# Side-chain changes in a minibinder against an HTH cro/C1-type domain-containing protein

The target is an HTH cro/C1-type domain-containing protein.

Target sequence: MPIAVDIDVMLAKRKMSVGELAERVGITPANLAVLKNGRAKAVRFSTLTALCQVLDCQPGDLLRWESGHPADPRDPAETAAAVESGTP

Starting minibinder sequence: SLERRIDEALDLLDISAGMSAEELYEIRRNGLKSDFGMSEEQILREIEGERDAIKEVIEVFKRTGEASEELIRRLENLLRMVEEIVERLRRRLQ

The predicted pose of the binder on its target:
């Protein structure tokens, strides 16, 4: 799974509307709508900095990665680690 | 300002990477409606302003030579996508 931008949690924690966020960051509503959707494939560090400043958070609060695929079976050390972490 | 227009165009280029015009249209229209409460007319004006900003950025980069040909080509492709979105929005209002 690719890294995704996810700002919804911080918006909720700060009780801030998307409109207020866009205004304070200086990002257009149209760009923020794409970024908020979670499908953005890149974000500039300057934009990430502004988001962190306005939301009073760290980049790790806005970025998330989820493992969505099993490890390649030809990679036993990686496969063993993935199997143990993925086995209930 | 010109710096802001450049930043906005570059942001869009990155955040829309790999999207079709249809995907970008749907995401922006839906998000601008649900998250920003915009009417169809407000959405059209927002995207028309973006189109105009992208045009300006391309012209500046061509004039100043400050951008690679590859970056200019990517911005021109983005402009075509945004122009298609403007046309789709206009048709919904007509």
């Amino acid at each position: 799974m690719p890294i995704a931008v996810d700002i919804d949690v911080m918006l909720a924690k700060r009780k801030m509307s998307v409109g207020e966020l866009a205004e304070r960051v200086g990002i257009t509503p149209a760009n923020l709508a794409v970024l908020k959707n979670g499908r953005a494939k890149a974000v500039r560090f300057s934009t990430l900095t502004a988001l962190c400043q306005v939301l009073d958070c760290q980049p790790g609060d806005l970025l998330r990665w989820e493992s969505g695929h099993p490890a390649d079976p030809r990679d036993p050390a990686e496969t063993a680690a993935a199997v143990e972490s993925g086995t209930p | 300002s010109l710096e802001r227009r450049i930043d906005e165009a570059l942001d869009l280029l990155d955040i829309s990477a790999g999207m079709s015009a249809e995907e970008l249209y749907e995401i922006r229209r839906n998000g601008l409606k649900s998250d920003f409460g915009m009417s169809e007319e407000q959405i059209l004006r927002e995207i028309e302003g973006e189109r105009d900003a992208i045009k300006e950025v391309i012209e500046v980069f061509k004039r100043t030579g400050e951008a690679s040909e590859e970056l200019i080509r990517r911005l021109e492709n983005l402009l075509r996508m945004v122009e298609e979105i403007v046309e789709r929005l206009r048709r919904r209002l007509q």

All structures and shifts in binding described here are computational predictions, not experimental observations.

## 1. Leucine 32 to phenylalanine

The predicted effect on affinity of changing binder leucine 32 to phenylalanine is strongly detrimental. In the starting design, this helix 2 leucine lies against target Pro29, Ala30 and Ala33. With phenylalanine, the binder cannot be placed reliably, so its contacts are unknown. A rigid ring may be too bulky to sit so close to these small residues.

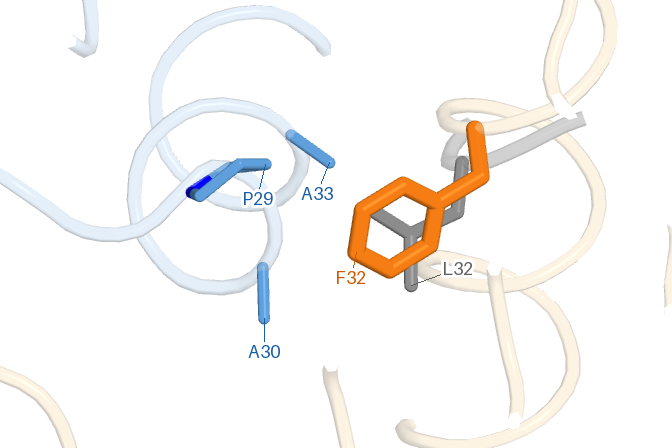
Binder leucine 32 (gray) to phenylalanine (orange), with target Pro29, Ala30 and Ala33 in blue. In every panel, a dashed line is a polar contact in that particular model; a bond that most other predictions lack is treated as absent in the text.

## 2. Aspartate 11 to tyrosine and methionine 38 to phenylalanine

One would expect a design changing aspartate 11 to tyrosine and methionine 38 to phenylalanine to bind more weakly than the starting design. On helix 1, binder Asp11 forms a salt bridge with target Arg44 and a hydrogen bond to target Thr47. Tyrosine merely rests against these and target Asn31, and neighboring helix 1 contacts disappear. Loop position 38 touches target Pro29 either way, so the lost polar interactions are the likelier cause.

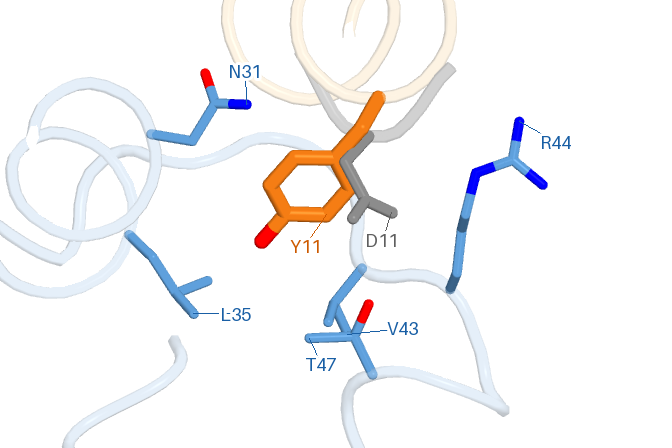
Binder aspartate 11 to tyrosine, with target Asn31, Arg44 and Thr47.

## 3. Isoleucine 27 to phenylalanine

When isoleucine 27 to phenylalanine is evaluated for its effect on binding, the prediction is unfavorable. Binder Ile27, on helix 2, touches target Val34, Asn37 and Arg39, whereas the ring meets target Asn37 and Gly38. Giving up the nonpolar contact with the valine probably costs more than the glycine can repay.

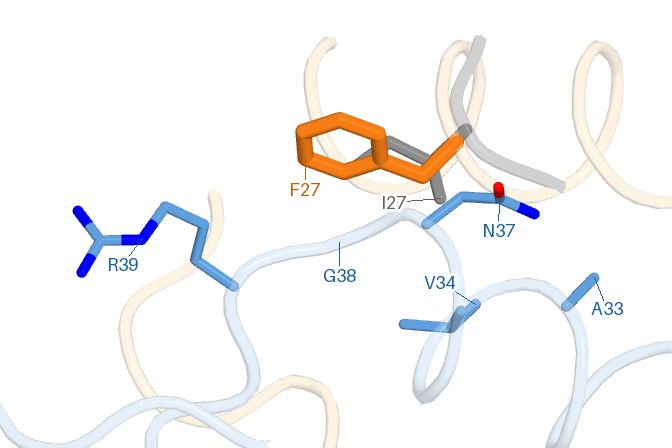
Binder isoleucine 27 to phenylalanine, with target Val34, Asn37, Gly38 and Arg39.

## 4. Leucine 32 to valine and phenylalanine 36 to threonine

Changing leucine 32 to valine and phenylalanine 36 to threonine is highly detrimental to computed affinity. On helix 2, binder Phe36 fits among target Val18, Gly19, Ala22, Pro29 and Leu32, while the binder's own Leu32 covers the adjoining surface. Both replacements are shorter and probably leave this nonpolar patch underfilled, although no dependable model of the complex emerges.

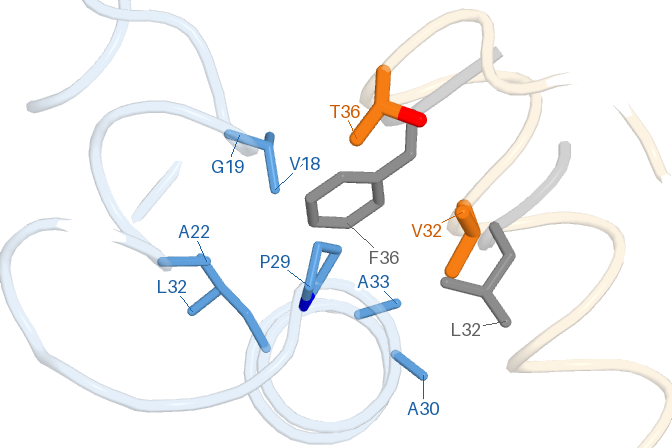
Binder leucine 32 to valine and phenylalanine 36 to threonine, with target Val18, Pro29 and their neighbors.

## 5. Aspartate 11 to tyrosine and glutamate 46 to tryptophan

With aspartate 11 changed to tyrosine and glutamate 46 to tryptophan, one would expect weaker binding than from the starting design. Tyrosine removes the charge that pairs with target Arg44, and tryptophan adds bulk where helix 3 meets target Pro29 and Ala30. Either could be responsible, and the modelled arrangement is too uncertain to show their new contacts.

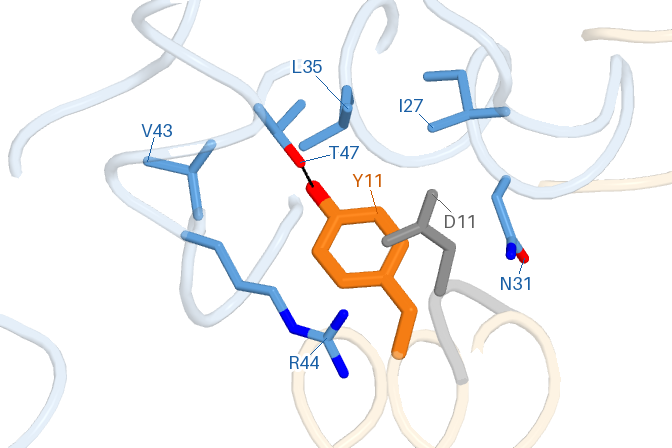
Binder aspartate 11 to tyrosine, near target Asn31, Val43, Arg44 and Thr47.

## 6. Isoleucine 15 to leucine and glutamate 46 to phenylalanine

For isoleucine 15 to leucine with glutamate 46 to phenylalanine, the binding prediction is unfavorable. On helix 1, the leucine keeps target Asn31 and Val34 but exchanges target Ala40 for Leu35. Binder position 46 still touches target Pro29 and Ala30. Elsewhere, the hydrogen bond to target Thr47 and contacts with target Ala42 and Ala33 vanish, suggesting a poorer overall fit. The starting sequence remains the best design so far.

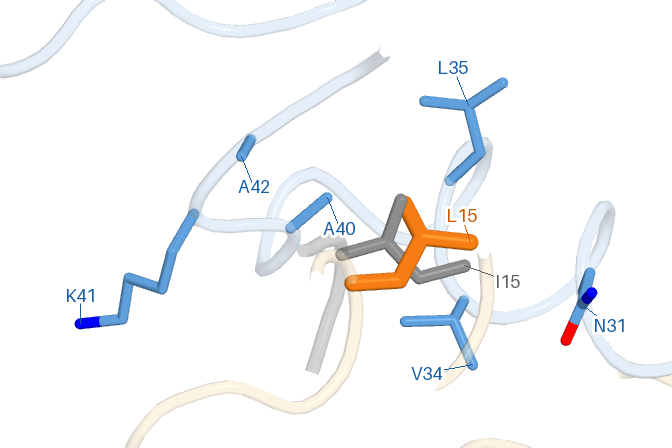
Binder isoleucine 15 to leucine, with target Asn31, Val34, Leu35 and Ala40.

## 7. Alanine 17 to glutamine and aspartate 35 to tryptophan

The modelled effect on affinity of alanine 17 to glutamine with aspartate 35 to tryptophan is beneficial. Binder Asp35, on helix 2, touches target Val18 and forms a salt bridge with target Lys36. Tryptophan instead spreads over target Ala33, Lys36 and Asn37, although binder Leu32 loses touch with that alanine. Loop position 17 only grazes target Lys41 before and after. The broad ring therefore seems the likelier source of the gain, but it is not tested alone. Both changes are carried forward.

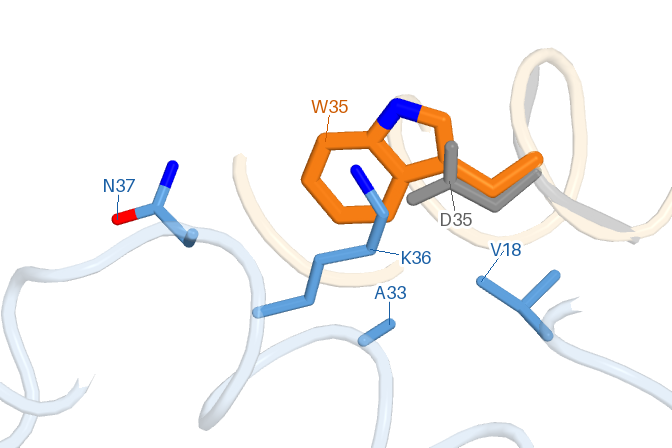
Binder aspartate 35 to tryptophan, with target Val18, Ala33, Lys36 and Asn37.

## 8. Aspartate 14 to alanine

One would expect the aspartate 14 to alanine design to bind much more weakly than the best design so far. Binder Asp14, on helix 1, rests against target Ala42, and without it no trustworthy placement is found. So modest a contact does not explain so large a loss, though the negative charge may help near target Arg44.

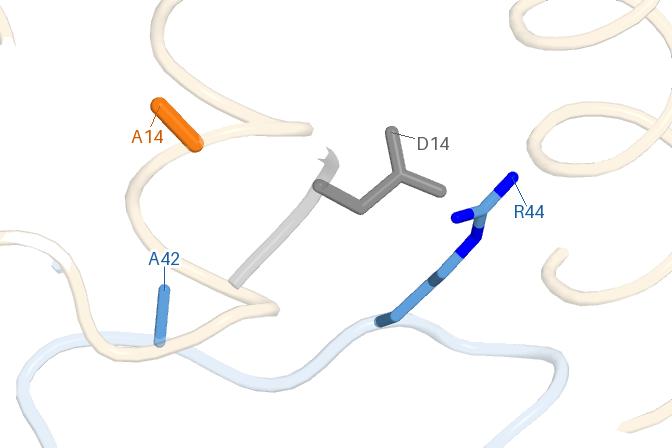
Binder aspartate 14 to alanine, with target Ala42 and Arg44.

## 9. Glutamate 50 to glutamine and lysine 55 to arginine

Glutamate 50 to glutamine and lysine 55 to arginine, both on helix 3, together receive a favorable binding prediction. Binder Glu50 hardly reaches target Ala30 and Asn31, whereas glutamine, which can both donate and accept hydrogen bonds, forms one with that asparagine. Binder Glu8 also gains hydrogen bonds to target Thr28 and Asn31. Neither residue at position 55 makes lasting contact, so any contribution there is presumably indirect. Both changes are kept.

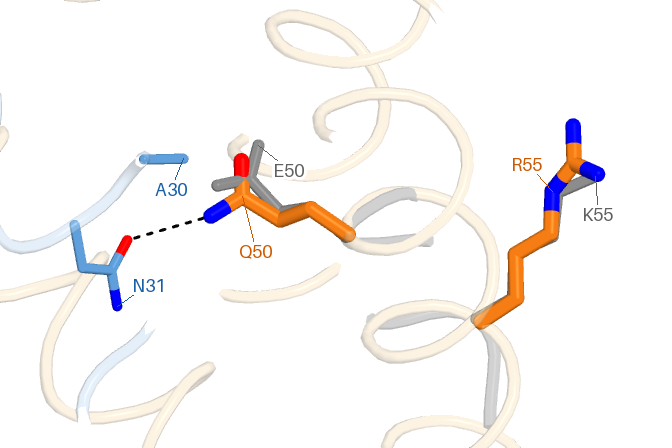
Binder glutamate 50 to glutamine and lysine 55 to arginine, with target Ala30 and Asn31.

## 10. Isoleucine 15 to leucine and phenylalanine 36 to leucine

The expected effect on affinity of isoleucine 15 to leucine with phenylalanine 36 to leucine is severely detrimental. Binder Leu15 again trades target Ala40 for Leu35. Binder Leu36 retains target Val18 and Pro29 but no longer reaches target Gly19 or Leu32. Hydrophobic character alone appears insufficient when side-chain shape changes, although the loss cannot be divided between the two positions.

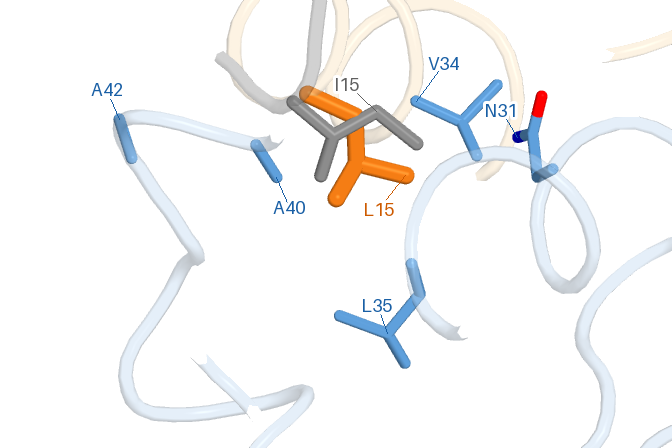
Binder isoleucine 15 to leucine, near target Asn31, Val34, Leu35 and Ala40.

## 11. Arginine 28 to glutamine

One would expect arginine 28 to glutamine to give tighter binding than the best design so far. On helix 2, the arginine touches target Ala30 and Val34, while glutamine keeps only the valine. The hydrogen bonds recently gained by binder Glu8 also disappear, so the contacts do not explain the improvement. Removing a positive charge may suit a target face rich in lysine and arginine. The change is carried forward.

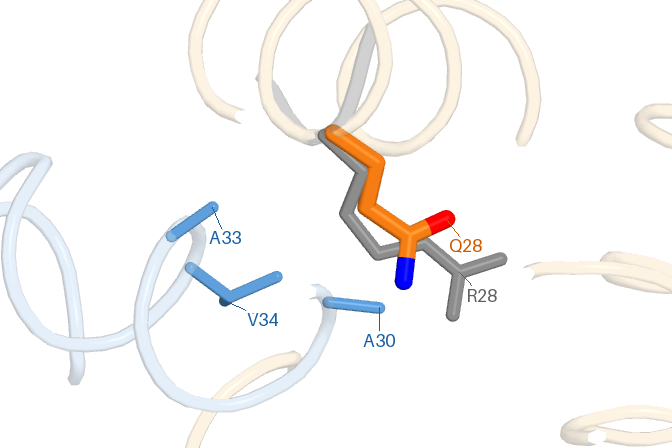
Binder arginine 28 to glutamine, with target Ala30, Ala33 and Val34.

## 12. Glycine 31 to asparagine and glutamate 46 to glutamine

When glycine 31 to asparagine and glutamate 46 to glutamine are evaluated together, the binding prediction is very unfavorable. On helix 2, glycine scarcely meets target Ala33, whereas asparagine hydrogen-bonds to its backbone and to target Asn37. Binder Gln46, however, keeps only target Pro29, losing the hydrogen bond that glutamate now makes to the backbone of target Ala30. That loss, or crowding at position 31, may outweigh the new bonds.

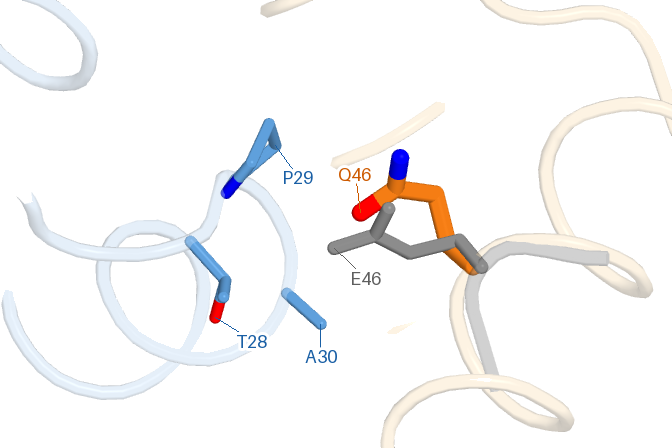
Binder glutamate 46 to glutamine, with target Thr28, Pro29 and Ala30.

## 13. Glutamate 46 to tryptophan

On its own, glutamate 46 to tryptophan is strongly detrimental to predicted affinity. The ring lies against target Thr28 and Pro29 but loses target Ala30, including the backbone hydrogen bond. That alanine sits near the start of a helix, where exposed backbone amides commonly favor a carboxylate. This may explain why every design replacing binder Glu46 fares worse.

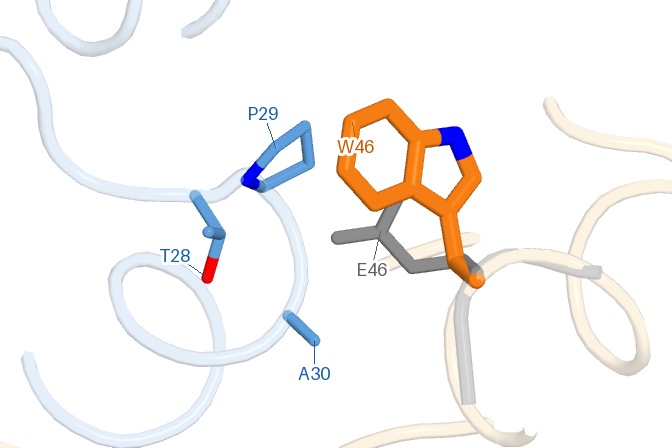
Binder glutamate 46 to tryptophan, with target Thr28, Pro29 and Ala30.

## 14. Leucine 12 to histidine

The leucine 12 to histidine design is expected to bind more weakly than the best design so far. Binder Leu12, on helix 1, sits against target Asn31, which histidine only brushes. Added contacts elsewhere, with target Ala30, Asn37 and Arg39, do not compensate. A flat, polar ring probably fills this space less well than leucine.

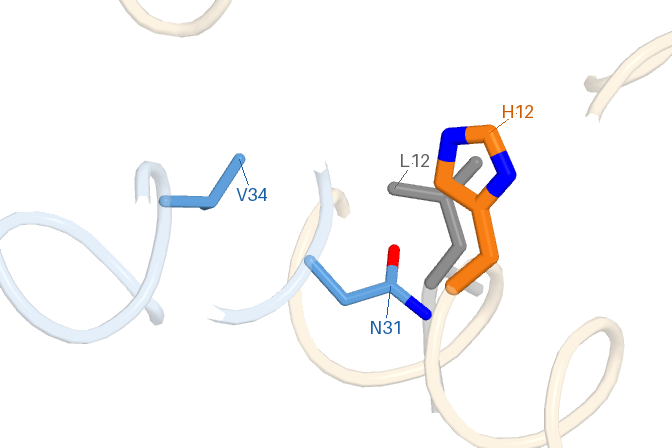
Binder leucine 12 to histidine, with target Asn31 and Val34.

## 15. Serine 16 to leucine and leucine 24 to lysine

For serine 16 to leucine with leucine 24 to lysine, the computed verdict on binding is highly unfavorable. On helix 1, the new leucine reaches target Val34, which serine only skims, while on helix 2 the lysine abandons that same valine. The binder shifts, losing its Asp7 salt bridge to target Arg44 and contacts with target Thr28 and Asn31. Covering the valine from one helix apparently cannot replace covering it from the other, although either change could drive the shift.

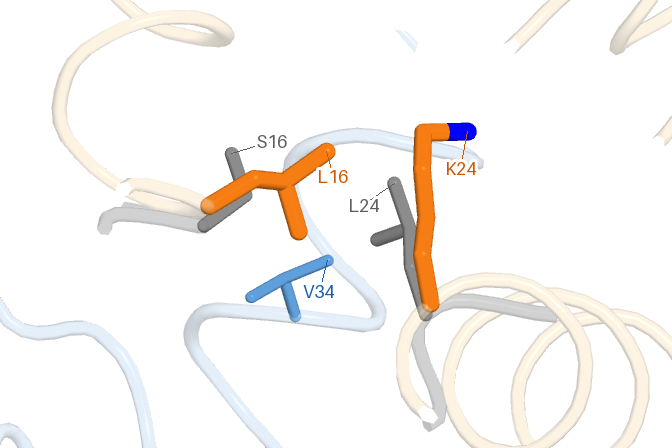
Binder serine 16 to leucine and leucine 24 to lysine, with target Val34.

## 16. Glutamate 8 to glycine and phenylalanine 36 to methionine

The predicted effect on affinity of glutamate 8 to glycine with phenylalanine 36 to methionine is sharply detrimental. Glycine preserves the backbone hydrogen bond to target Asn31 but has no side chain to meet target Thr28, and it may loosen helix 1. Methionine keeps target Val18, Pro29 and Leu32 while losing Gly19 and Ala22, suggesting that a flexible chain covers this patch less fully than a ring.

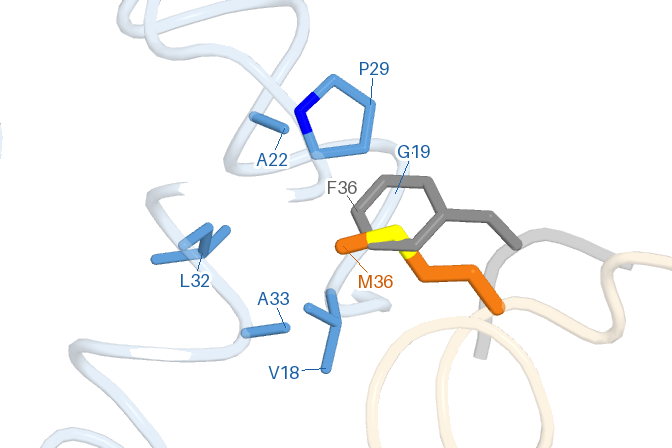
Binder phenylalanine 36 to methionine, with target Val18, Gly19, Ala22, Pro29 and Leu32.

## 17. Glutamine 17 to tyrosine and glutamine 28 to methionine

One would expect glutamine 17 to tyrosine with glutamine 28 to methionine to weaken binding relative to the best design so far. Tyrosine turns a glancing contact with target Lys41 into a firm one, methionine keeps target Val34, and binder Gln50 regains its hydrogen bond to target Asn31. These contacts leave the decline unexplained and show that touching more of the target need not help.

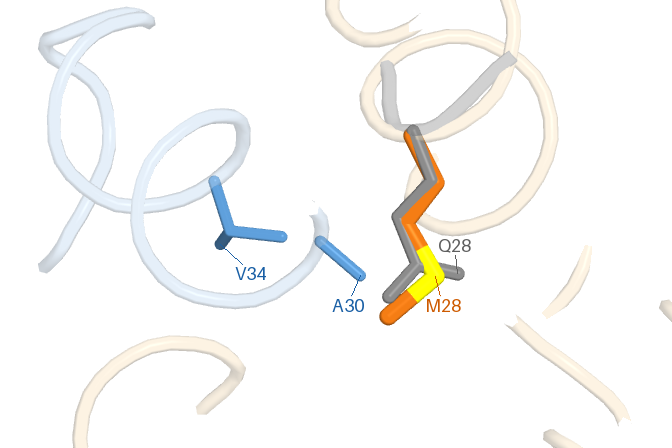
Binder glutamine 28 to methionine, with target Ala30 and Val34.

## 18. Glutamate 8 to aspartate and phenylalanine 36 to histidine

Glutamate 8 to aspartate with phenylalanine 36 to histidine receives a very unfavorable binding prediction. Aspartate preserves the contacts with target Thr28 and Asn31. Histidine retains only target Val18 and Pro29, and neighboring binder Trp35 loses target Ala33. The more plausible cause is thus the smaller, polar ring on a nonpolar surface.

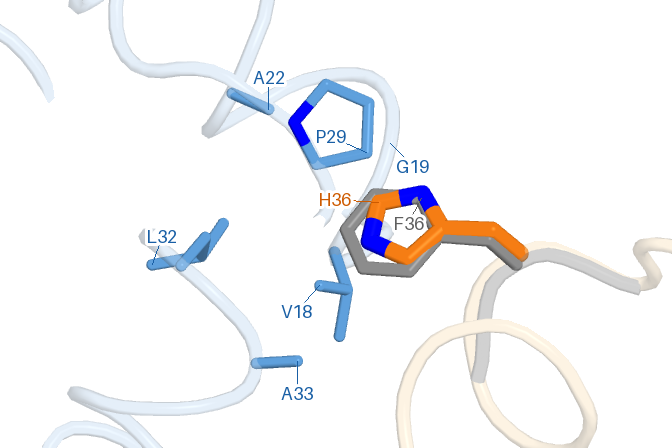
Binder phenylalanine 36 to histidine, with target Val18, Pro29, Ala33 and their neighbors.

## 19. Glutamate 23 to glutamine and phenylalanine 36 to tyrosine

The modelled effect on affinity of glutamate 23 to glutamine with phenylalanine 36 to tyrosine is detrimental. Position 23, on helix 2, loses only a marginal contact with target Arg39. Tyrosine holds target Val18, Gly19 and Pro29 but loses Ala22 and Leu32, perhaps because its hydroxyl displaces the ring. The penalty is milder than in other designs replacing binder Phe36, consistent with a preference for its shape, though each includes a second change.

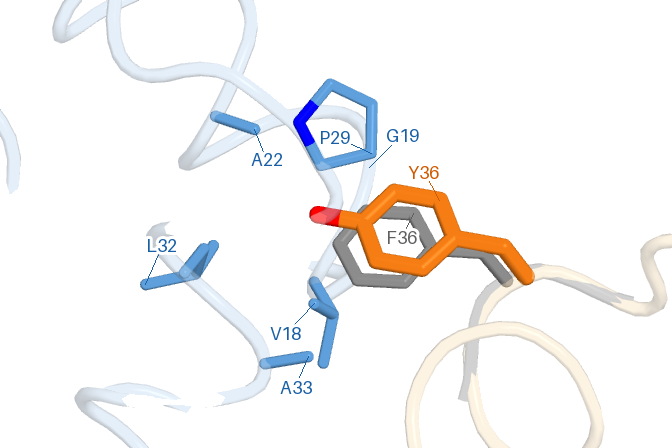
Binder phenylalanine 36 to tyrosine, with target Val18, Gly19, Ala22, Pro29 and Leu32.

## The resulting design and the target's preferences

The best design overall is design 11, which is predicted to bind far better than the start. It changes alanine 17, arginine 28 and glutamate 50 to glutamine, aspartate 35 to tryptophan, and lysine 55 to arginine, and its interface is modelled with confidence.

Final sequence: SLERRIDEALDLLDISQGMSAEELYEIQRNGLKSWFGMSEEQILREIEGQRDAIREVIEVFKRTGEASEELIRRLENLLRMVEEIVERLRRRLQ

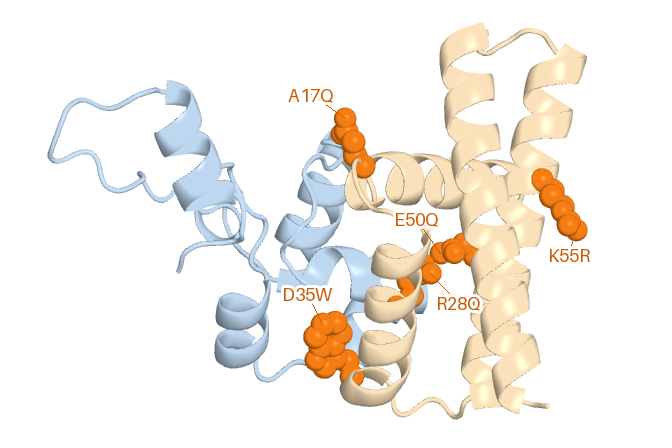
The final complex, with the target in pale blue, the binder in pale orange and side chains that differ from the start as orange spheres.

The predictions favor a closely fitted nonpolar center. Binder Phe36 covers the patch around target Val18 and Pro29, binder Leu32 lies over target Pro29 and Ala30, and binder Ile15, Met19, Leu24 and Ile27 surround target Val34. Nearby, they favor leucine at binder position 12, glutamine at 28 and, with the caution due to paired changes, tryptophan at 35 and glutamine at 50.

Around this center, the predictions favor keeping acidic side chains: binder Asp7 and Asp11 against target Arg44, binder Asp14 beside target Ala42, and binder Glu46 at the backbone of target Ala30. They argue against aromatic rings at binder positions 27, 32 and 46, and against trimming position 14 to alanine. On the evidence of paired changes, they also discourage tyrosine at 11, leucine at 15, lysine at 24, and smaller or more polar substitutes for binder Phe36.